# Fitting a helical minibinder to a Beauveria cupin

The target is a cupin type-2 domain-containing protein from the fungus Beauveria. Its site spans strands and loops, where many acidic side chains lie alongside a few hydrophobic ones.

Target sequence: MSTSIPESFKDIADTWAPHLVADVNGQHVKIAKIDGSFVFHSHPDSDELFYVLSGRMTIEFEDREAISMEAGDMYVVRRGVRHCPVADDAQIMLIEAANTINTGDAPVSERTRKVGTRFSRIA

The starting binder, 63 residues long, meets it with two helices: MLKGLSPEKIRKIERLGRSFRRIAQLVLRRLKRNPGSLSPQQIRNYRQPLEEILEKIREVIAQ

Predicted starting complex, target first:
Amino acid sequence: MSTSIPESFKDIADTWAPHLVADVNGQHVKIAKIDGSFVFHSHPDSDELFYVLSGRMTIEFEDREAISMEAGDMYVVRRGVRHCPVADDAQIMLIEAANTINTGDAPVSERTRKVGTRFSRIA
Amino acid sequence: MLKGLSPEKIRKIERLGRSFRRIAQLVLRRLKRNPGSLSPQQIRNYRQPLEEILEKIREVIAQ
Repeated sequence: MSTSIPESFKDIADTWAPHLVADVNGQHVKIAKIDGSFVFHSHPDSDELFYVLSGRMTIEFEDREAISMEAGDMYVVRRGVRHCPVADDAQIMLIEAANTINTGDAPVSERTRKVGTRFSRIA
Repeated sequence: MLKGLSPEKIRKIERLGRSFRRIAQLVLRRLKRNPGSLSPQQIRNYRQPLEEILEKIREVIAQ
């Protein structure tokens, strides 16, 4: 049975809460609803792919120009690069190493999400 | 314009200023949509990236 990403989003109420939908060769495929701004963070040891499924997002950077993305666009944030995703009600897919903590090197906060039993595991 | 800064530092500050403005405009749009609706958590979430941008600008000026 295949997984419907549109149907999977119907079970997601929270924003900034990555949900695991697949594990491929030790990489996690996650989905999230995003709205507002996240926090600036980096992932020292792994890259992170963003893919916009609906709406638009911007990835803000400390050291380079922001990247604006529409549905269908993807972008890979390389390890060590400080970034902050920003959106007005968007749905995205993330591809990243299985041990990735969503807030990365930022202090642990309410934005830091633990991996759930059904959709995702963050810590 | 800031005096005594190299053209490269000025460009960096301008880029950071654009980022600050984009995040601030998102906050304004949210307030227009739902006046008085920001929770303490939402306020903290918007403050953190803005404060980091300001700190980065401070670092550029201090160099």

All structures and outcomes here come from prediction rather than experiment. Each trial mutates the baseline, the best design so far. Residues belong to the binder unless marked as the target's.

## Helix 1 and the acidic stretch

Trial 1: What do L16->K and R18->L, both in helix 1, do?

Prediction: The design ranks far lower. L16 only grazes target E62, while R18 forms a salt bridge with target E65. The variant has no reliable pose, but leucine cannot keep that bridge, which may contribute.

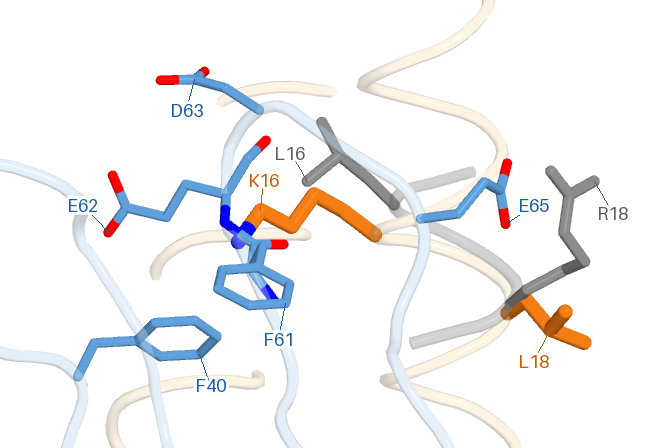
L16->K and R18->L overlaid on the earlier pose, with old side chains gray, new ones orange and target residues, including E62 and E65, blue. The close-ups each come from a single predicted structure, whose polar contacts are dashed; the text follows the consensus of the predictions, so the two can differ.

Trial 2: How does S19->A in helix 1 fare with Q48->L in helix 2?

Prediction: Computed binding goes down. S19 hydrogen-bonds to target E60, and Q48 rests against target V39. Alanine lacks the hydroxyl for that bond, although the variant's uncertain placement leaves the cause open.

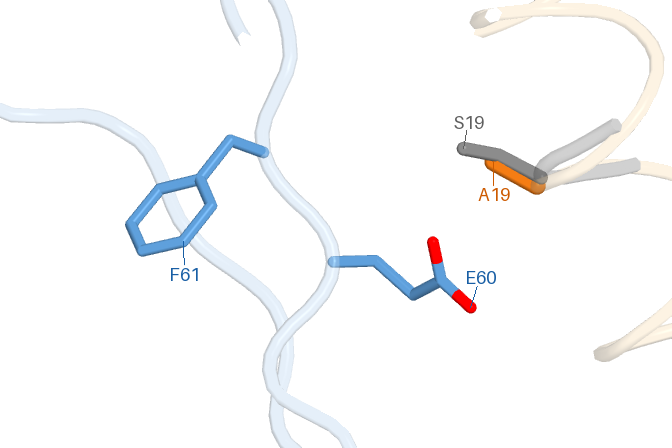
S19->A beside target E60 and F61.

Trial 3: What about R22->L in helix 1 and Y46->A in helix 2?

Prediction: The pair ranks far worse. R22 pairs its charge with target E60, and Y46 lies against target G36. No dependable pose emerges; losing either the charge or the ring could be responsible.

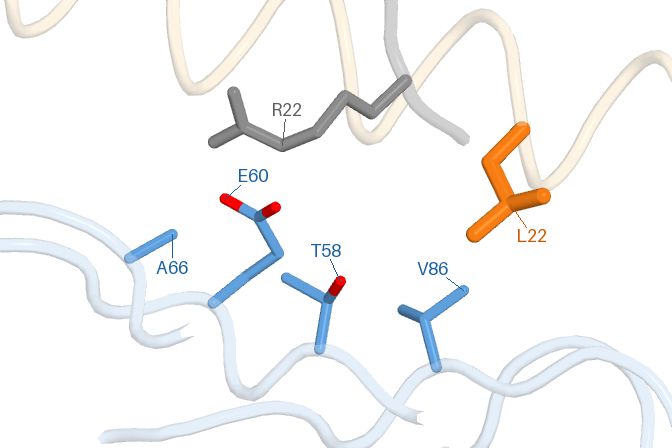
R22->L near target T58, E60 and V86.

Trial 4: What follows from R15->F and R22->E in helix 1?

Prediction: They are predicted to diminish binding sharply, so the starting design remains the baseline. R15 lies along target R64 and E65. The variant cannot be placed confidently, but E22 would plausibly repel target E60, which R22 attracts.

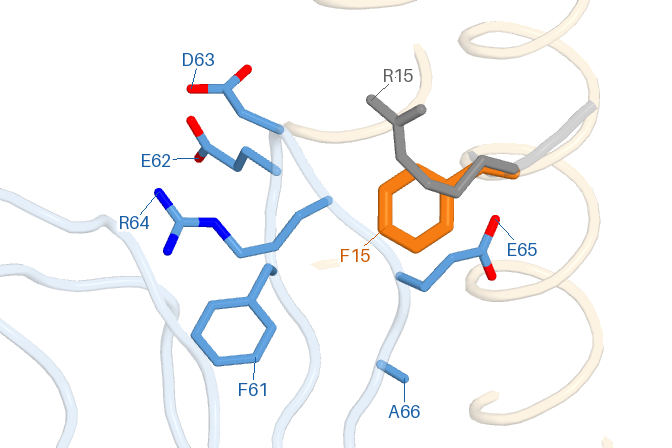
R15->F overlaid on the earlier pose, near target R64 and E65.

## The loops facing both helices

Trial 5: Where do R30->K in helix 1 and N45->L in helix 2 leave the design?

Prediction: It ranks higher, and both mutations are kept. R30 bridges to target D35, whereas K30 bridges to target D35 and D88 and touches target G36. L45, like N45, leans on target R111, whose hydrocarbon stem may suit leucine. Elsewhere, R15 gains a hydrogen bond to the backbone of target E62, and R29 loses its bridge to target D88. Neither mutation can take sole credit.

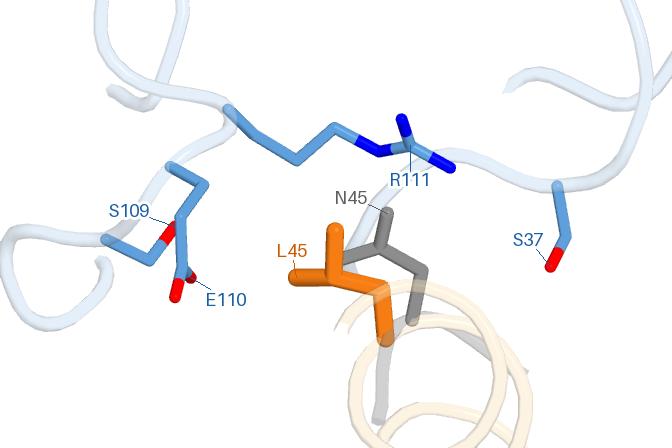
N45->L beside target E110 and R111.

Trial 6: What happens with Q41->Y and P49->L in helix 2?

Prediction: Computed binding goes down steeply. Q41 contacts target E110, and P49 sits against the ring of target F40. The larger replacements may not fit, though there is no trustworthy pose to confirm it.

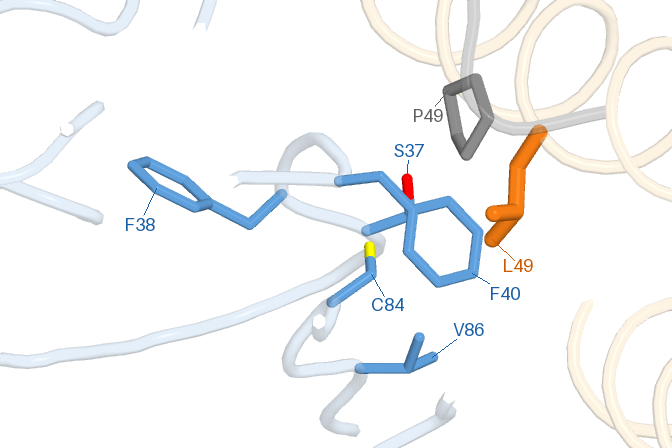
P49->L near target F40 and C84.

Trial 7: And K30->S with P49->W?

Prediction: This design ranks much lower, with no settled pose. Serine cannot form K30's salt bridges, and tryptophan may crowd target F40. Position 49 seems to have little spare room, but neither replacement there is tested alone.

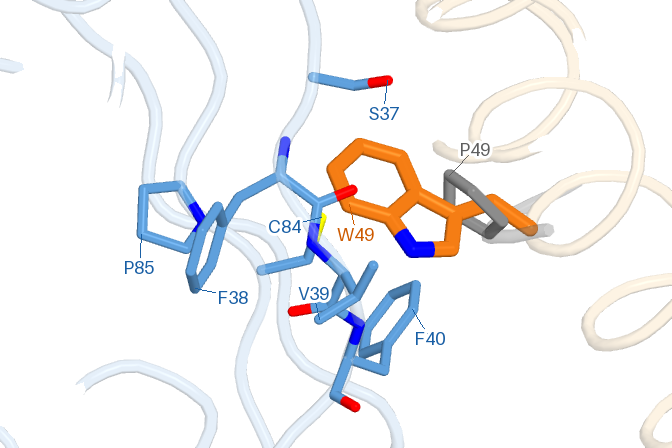
P49->W overlaid on the earlier pose, near target F40 and C84.

Trial 8: How do R18->K in helix 1 and I53->V in helix 2 compare with the baseline?

Prediction: They rank worse. R18's bridge to target E65 goes, and K18 finds no lasting partner, perhaps because lysine is shorter. V53 still touches target F40, as I53 does, while K56 loses a bridge to target E62.

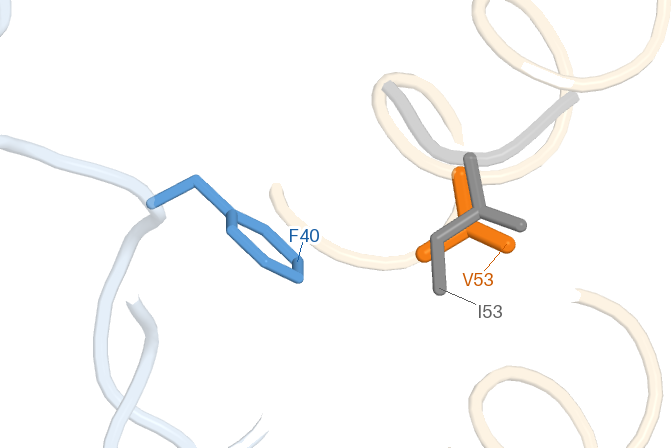
I53->V beside target F40.

Trial 9: What comes of K30->H in helix 1 and R44->A in helix 2?

Prediction: They are predicted to boost binding and join the baseline. H30 trades lysine's salt bridges for a hydrogen bond to target D35, staying against target G36. R44 only brushes target E110, and A44 has no steady contact. R29 regains its bridge to target D88, and R15 adds a hydrogen bond to the backbone of target R64. These gains may outweigh packing lost at Q41 and Y46.

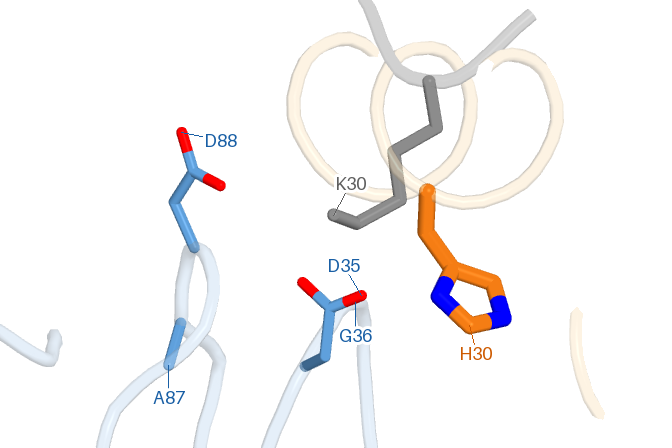
K30->H near target D35, G36 and D88.

## Helix 1 opposite target E60 to E65

Trial 10: What is the effect of S19->K and I23->Q in helix 1?

Prediction: The design ranks far worse and has no clear pose. S19 hydrogen-bonds to target E60, and I23 nestles against target F40 and E60. Lysine complements the acid in charge but may be too long here, while glutamine puts a polar group by a hydrophobic ring.

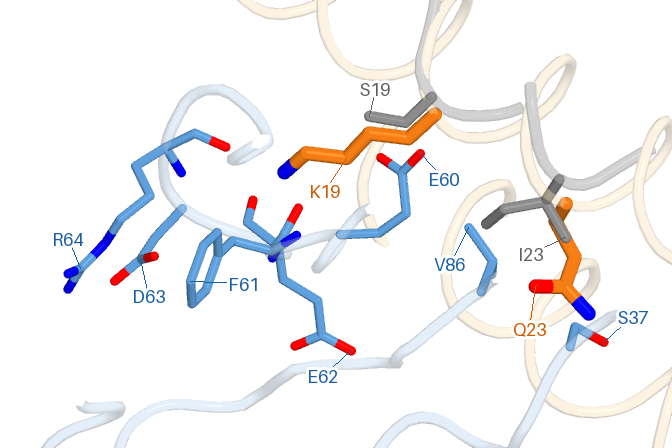
S19->K and I23->Q overlaid on the earlier pose, near target E60 and V86.

Trial 11: How about L16->R with R22->G in the same helix?

Prediction: The pair is predicted to be very harmful, leaving the placement uncertain. Glycine removes R22's bridge to target E60 and can loosen a helix. Arginine at position 16, near target E62, evidently does not compensate.

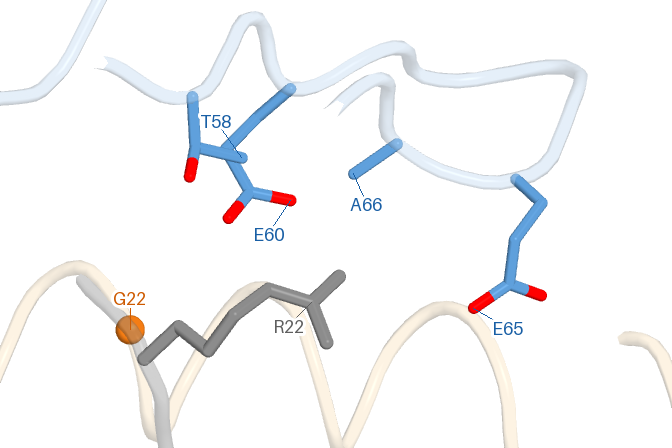
R22->G overlaid on the earlier pose, near target T58 and E60.

Trial 12: What do L16->P and I23->S bring?

Prediction: Computed binding goes far down, and no convincing pose appears. L16 has little target contact to lose, but proline may distort helix 1. Serine also offers target F40 much less hydrophobic surface than I23.

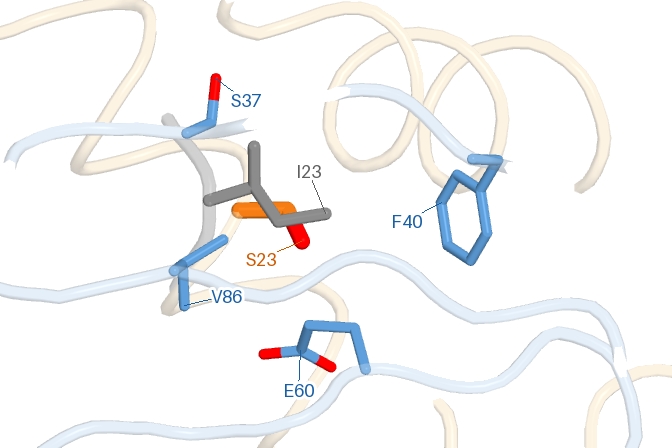
I23->S overlaid on the earlier pose, near target F40 and E60.

Trial 13: How does R15->I in helix 1 do alongside K56->R in helix 2?

Prediction: The variant ranks lower. I15 still touches target R64 and E65 but lacks arginine's hydrogen bonds to the target backbone. R56 only skims target E62, where K56 forms a salt bridge. Either loss could matter.

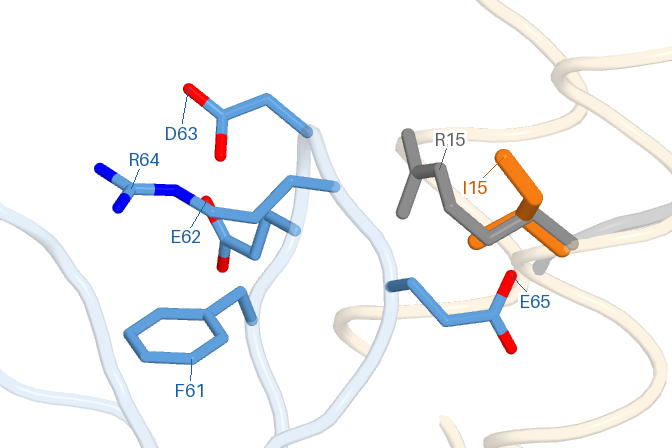
R15->I beside target E62, R64 and E65.

## Around target D35, R111 and the wider site

Trial 14: What if H30->L in helix 1 accompanies I53->M in helix 2?

Prediction: The design ranks much worse and cannot be placed reliably. Leucine cannot reproduce H30's hydrogen bond to target D35, and flexible methionine may fit target F40 less snugly than I53.

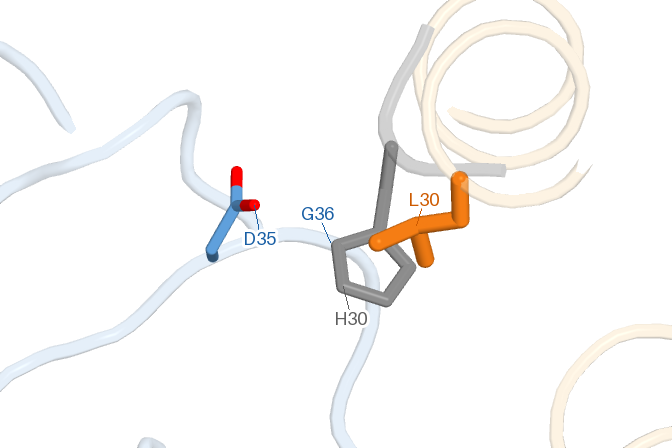
H30->L beside target D35 and G36.

Trial 15: What results from L45->V and E51->S in helix 2?

Prediction: Computed binding goes up, and both mutations carry forward. L45 touches target E110 and R111; V45 keeps only the latter, while Q41 regains the former. The smaller valine may make room for Q41. Position 51 has no steady contact before or after, though shedding a negative charge could help against this acidic site.

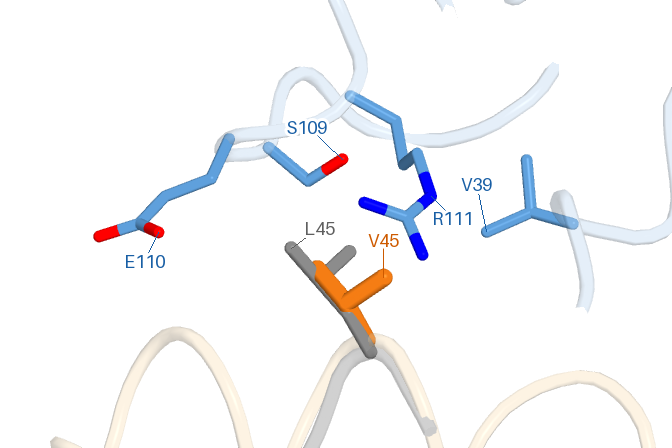
L45->V near target E110 and R111.

Trial 16: Where does H30->K in helix 1 with Y46->F in helix 2 rank?

Prediction: It ranks far lower. K30 swaps histidine's hydrogen bond and packing for a salt bridge to target D35, and F46, like Y46, scarcely meets the target. R29 and R33 lose their bridges to target D88 and D35, respectively, and L26 leaves target V86. Lysine is part of the gain in trial 5, so its value may depend on context, or F46 may bear the blame.

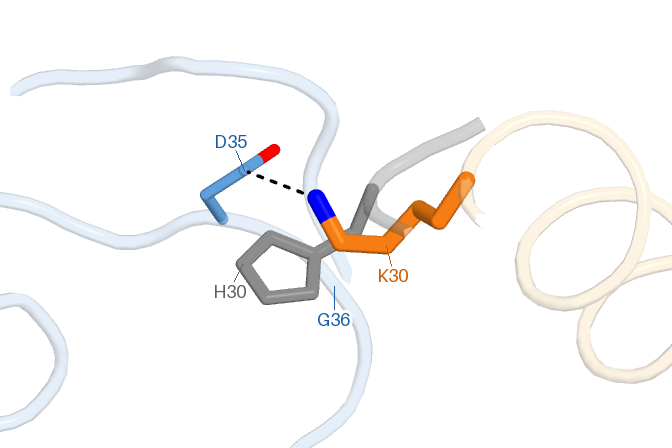
H30->K beside target D35 and G36.

Trial 17: How do R15->I and V45->N fare together?

Prediction: They are predicted to diminish binding greatly. I15 again gives up the hydrogen bonds to the target backbone. N45 stays on target R111 and adds a hydrogen bond to target E110, but Q48 loses its hold on target F40, and P49 leaves target C84. The new bond apparently cannot offset these losses.

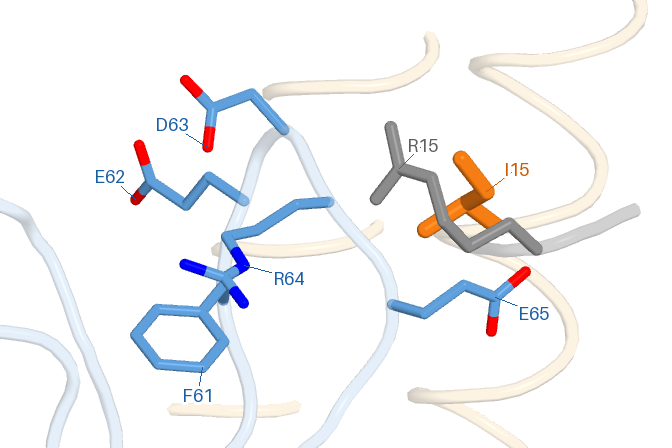
R15->I near target E62, D63, R64 and E65.

Trial 18: What does R22->E in helix 1 do with Q41->E in helix 2?

Prediction: The design ranks far worse, without a dependable pose. R22 bridges to target E60 and Q41 touches target E110, so each mutation would set one acid against another, making repulsion a likely cause.

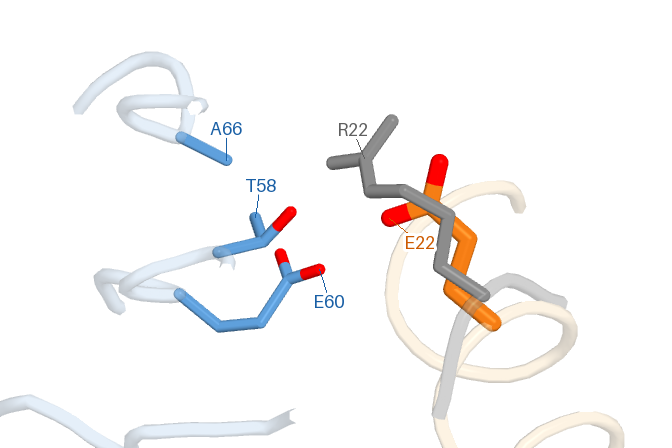
R22->E overlaid on the earlier pose, near target T58 and E60.

## The whole interface

The best design comes from trial 15 and ranks far higher than the start, with a confidently predicted interface. It carries R30->H, R44->A, N45->V and E51->S.

Final sequence: MLKGLSPEKIRKIERLGRSFRRIAQLVLRHLKRNPGSLSPQQIAVYRQPLSEILEKIREVIAQ

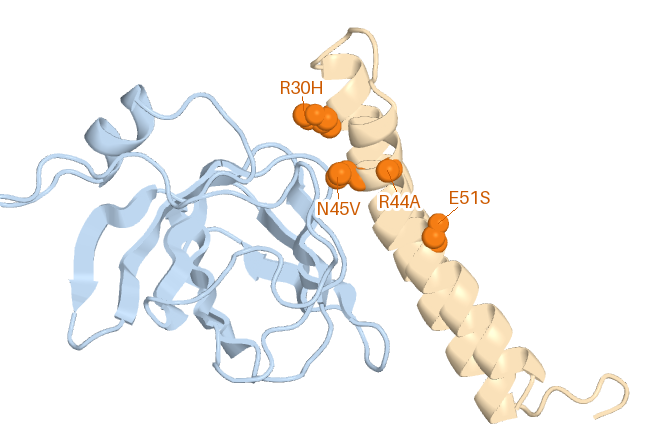
The final complex, with the target pale blue, the binder pale orange and side chains that differ from the start as orange spheres.

Because mutations come in pairs, preferences at single positions are inferences. On helix 1, the predictions favor arginines that reach the target's acids: R18 to target E65, R22 to target E60, and R29 and R33 around target D35 and D88. They also favor hydrogen bonding from R15 to the target backbone, from a small S19 to target E60 and from H30 to target D35. I23 and L26 supply nonpolar packing.

On helix 2, they favor compact P49, hydrophobic I53 and hydrogen-bonding Q48 around target F40, with a small nonpolar V45 against target R111. They argue against losing R22, placing acids at 22 or 41, adding bulk at 19 or 49, making 23 polar, and putting proline or glycine within helix 1.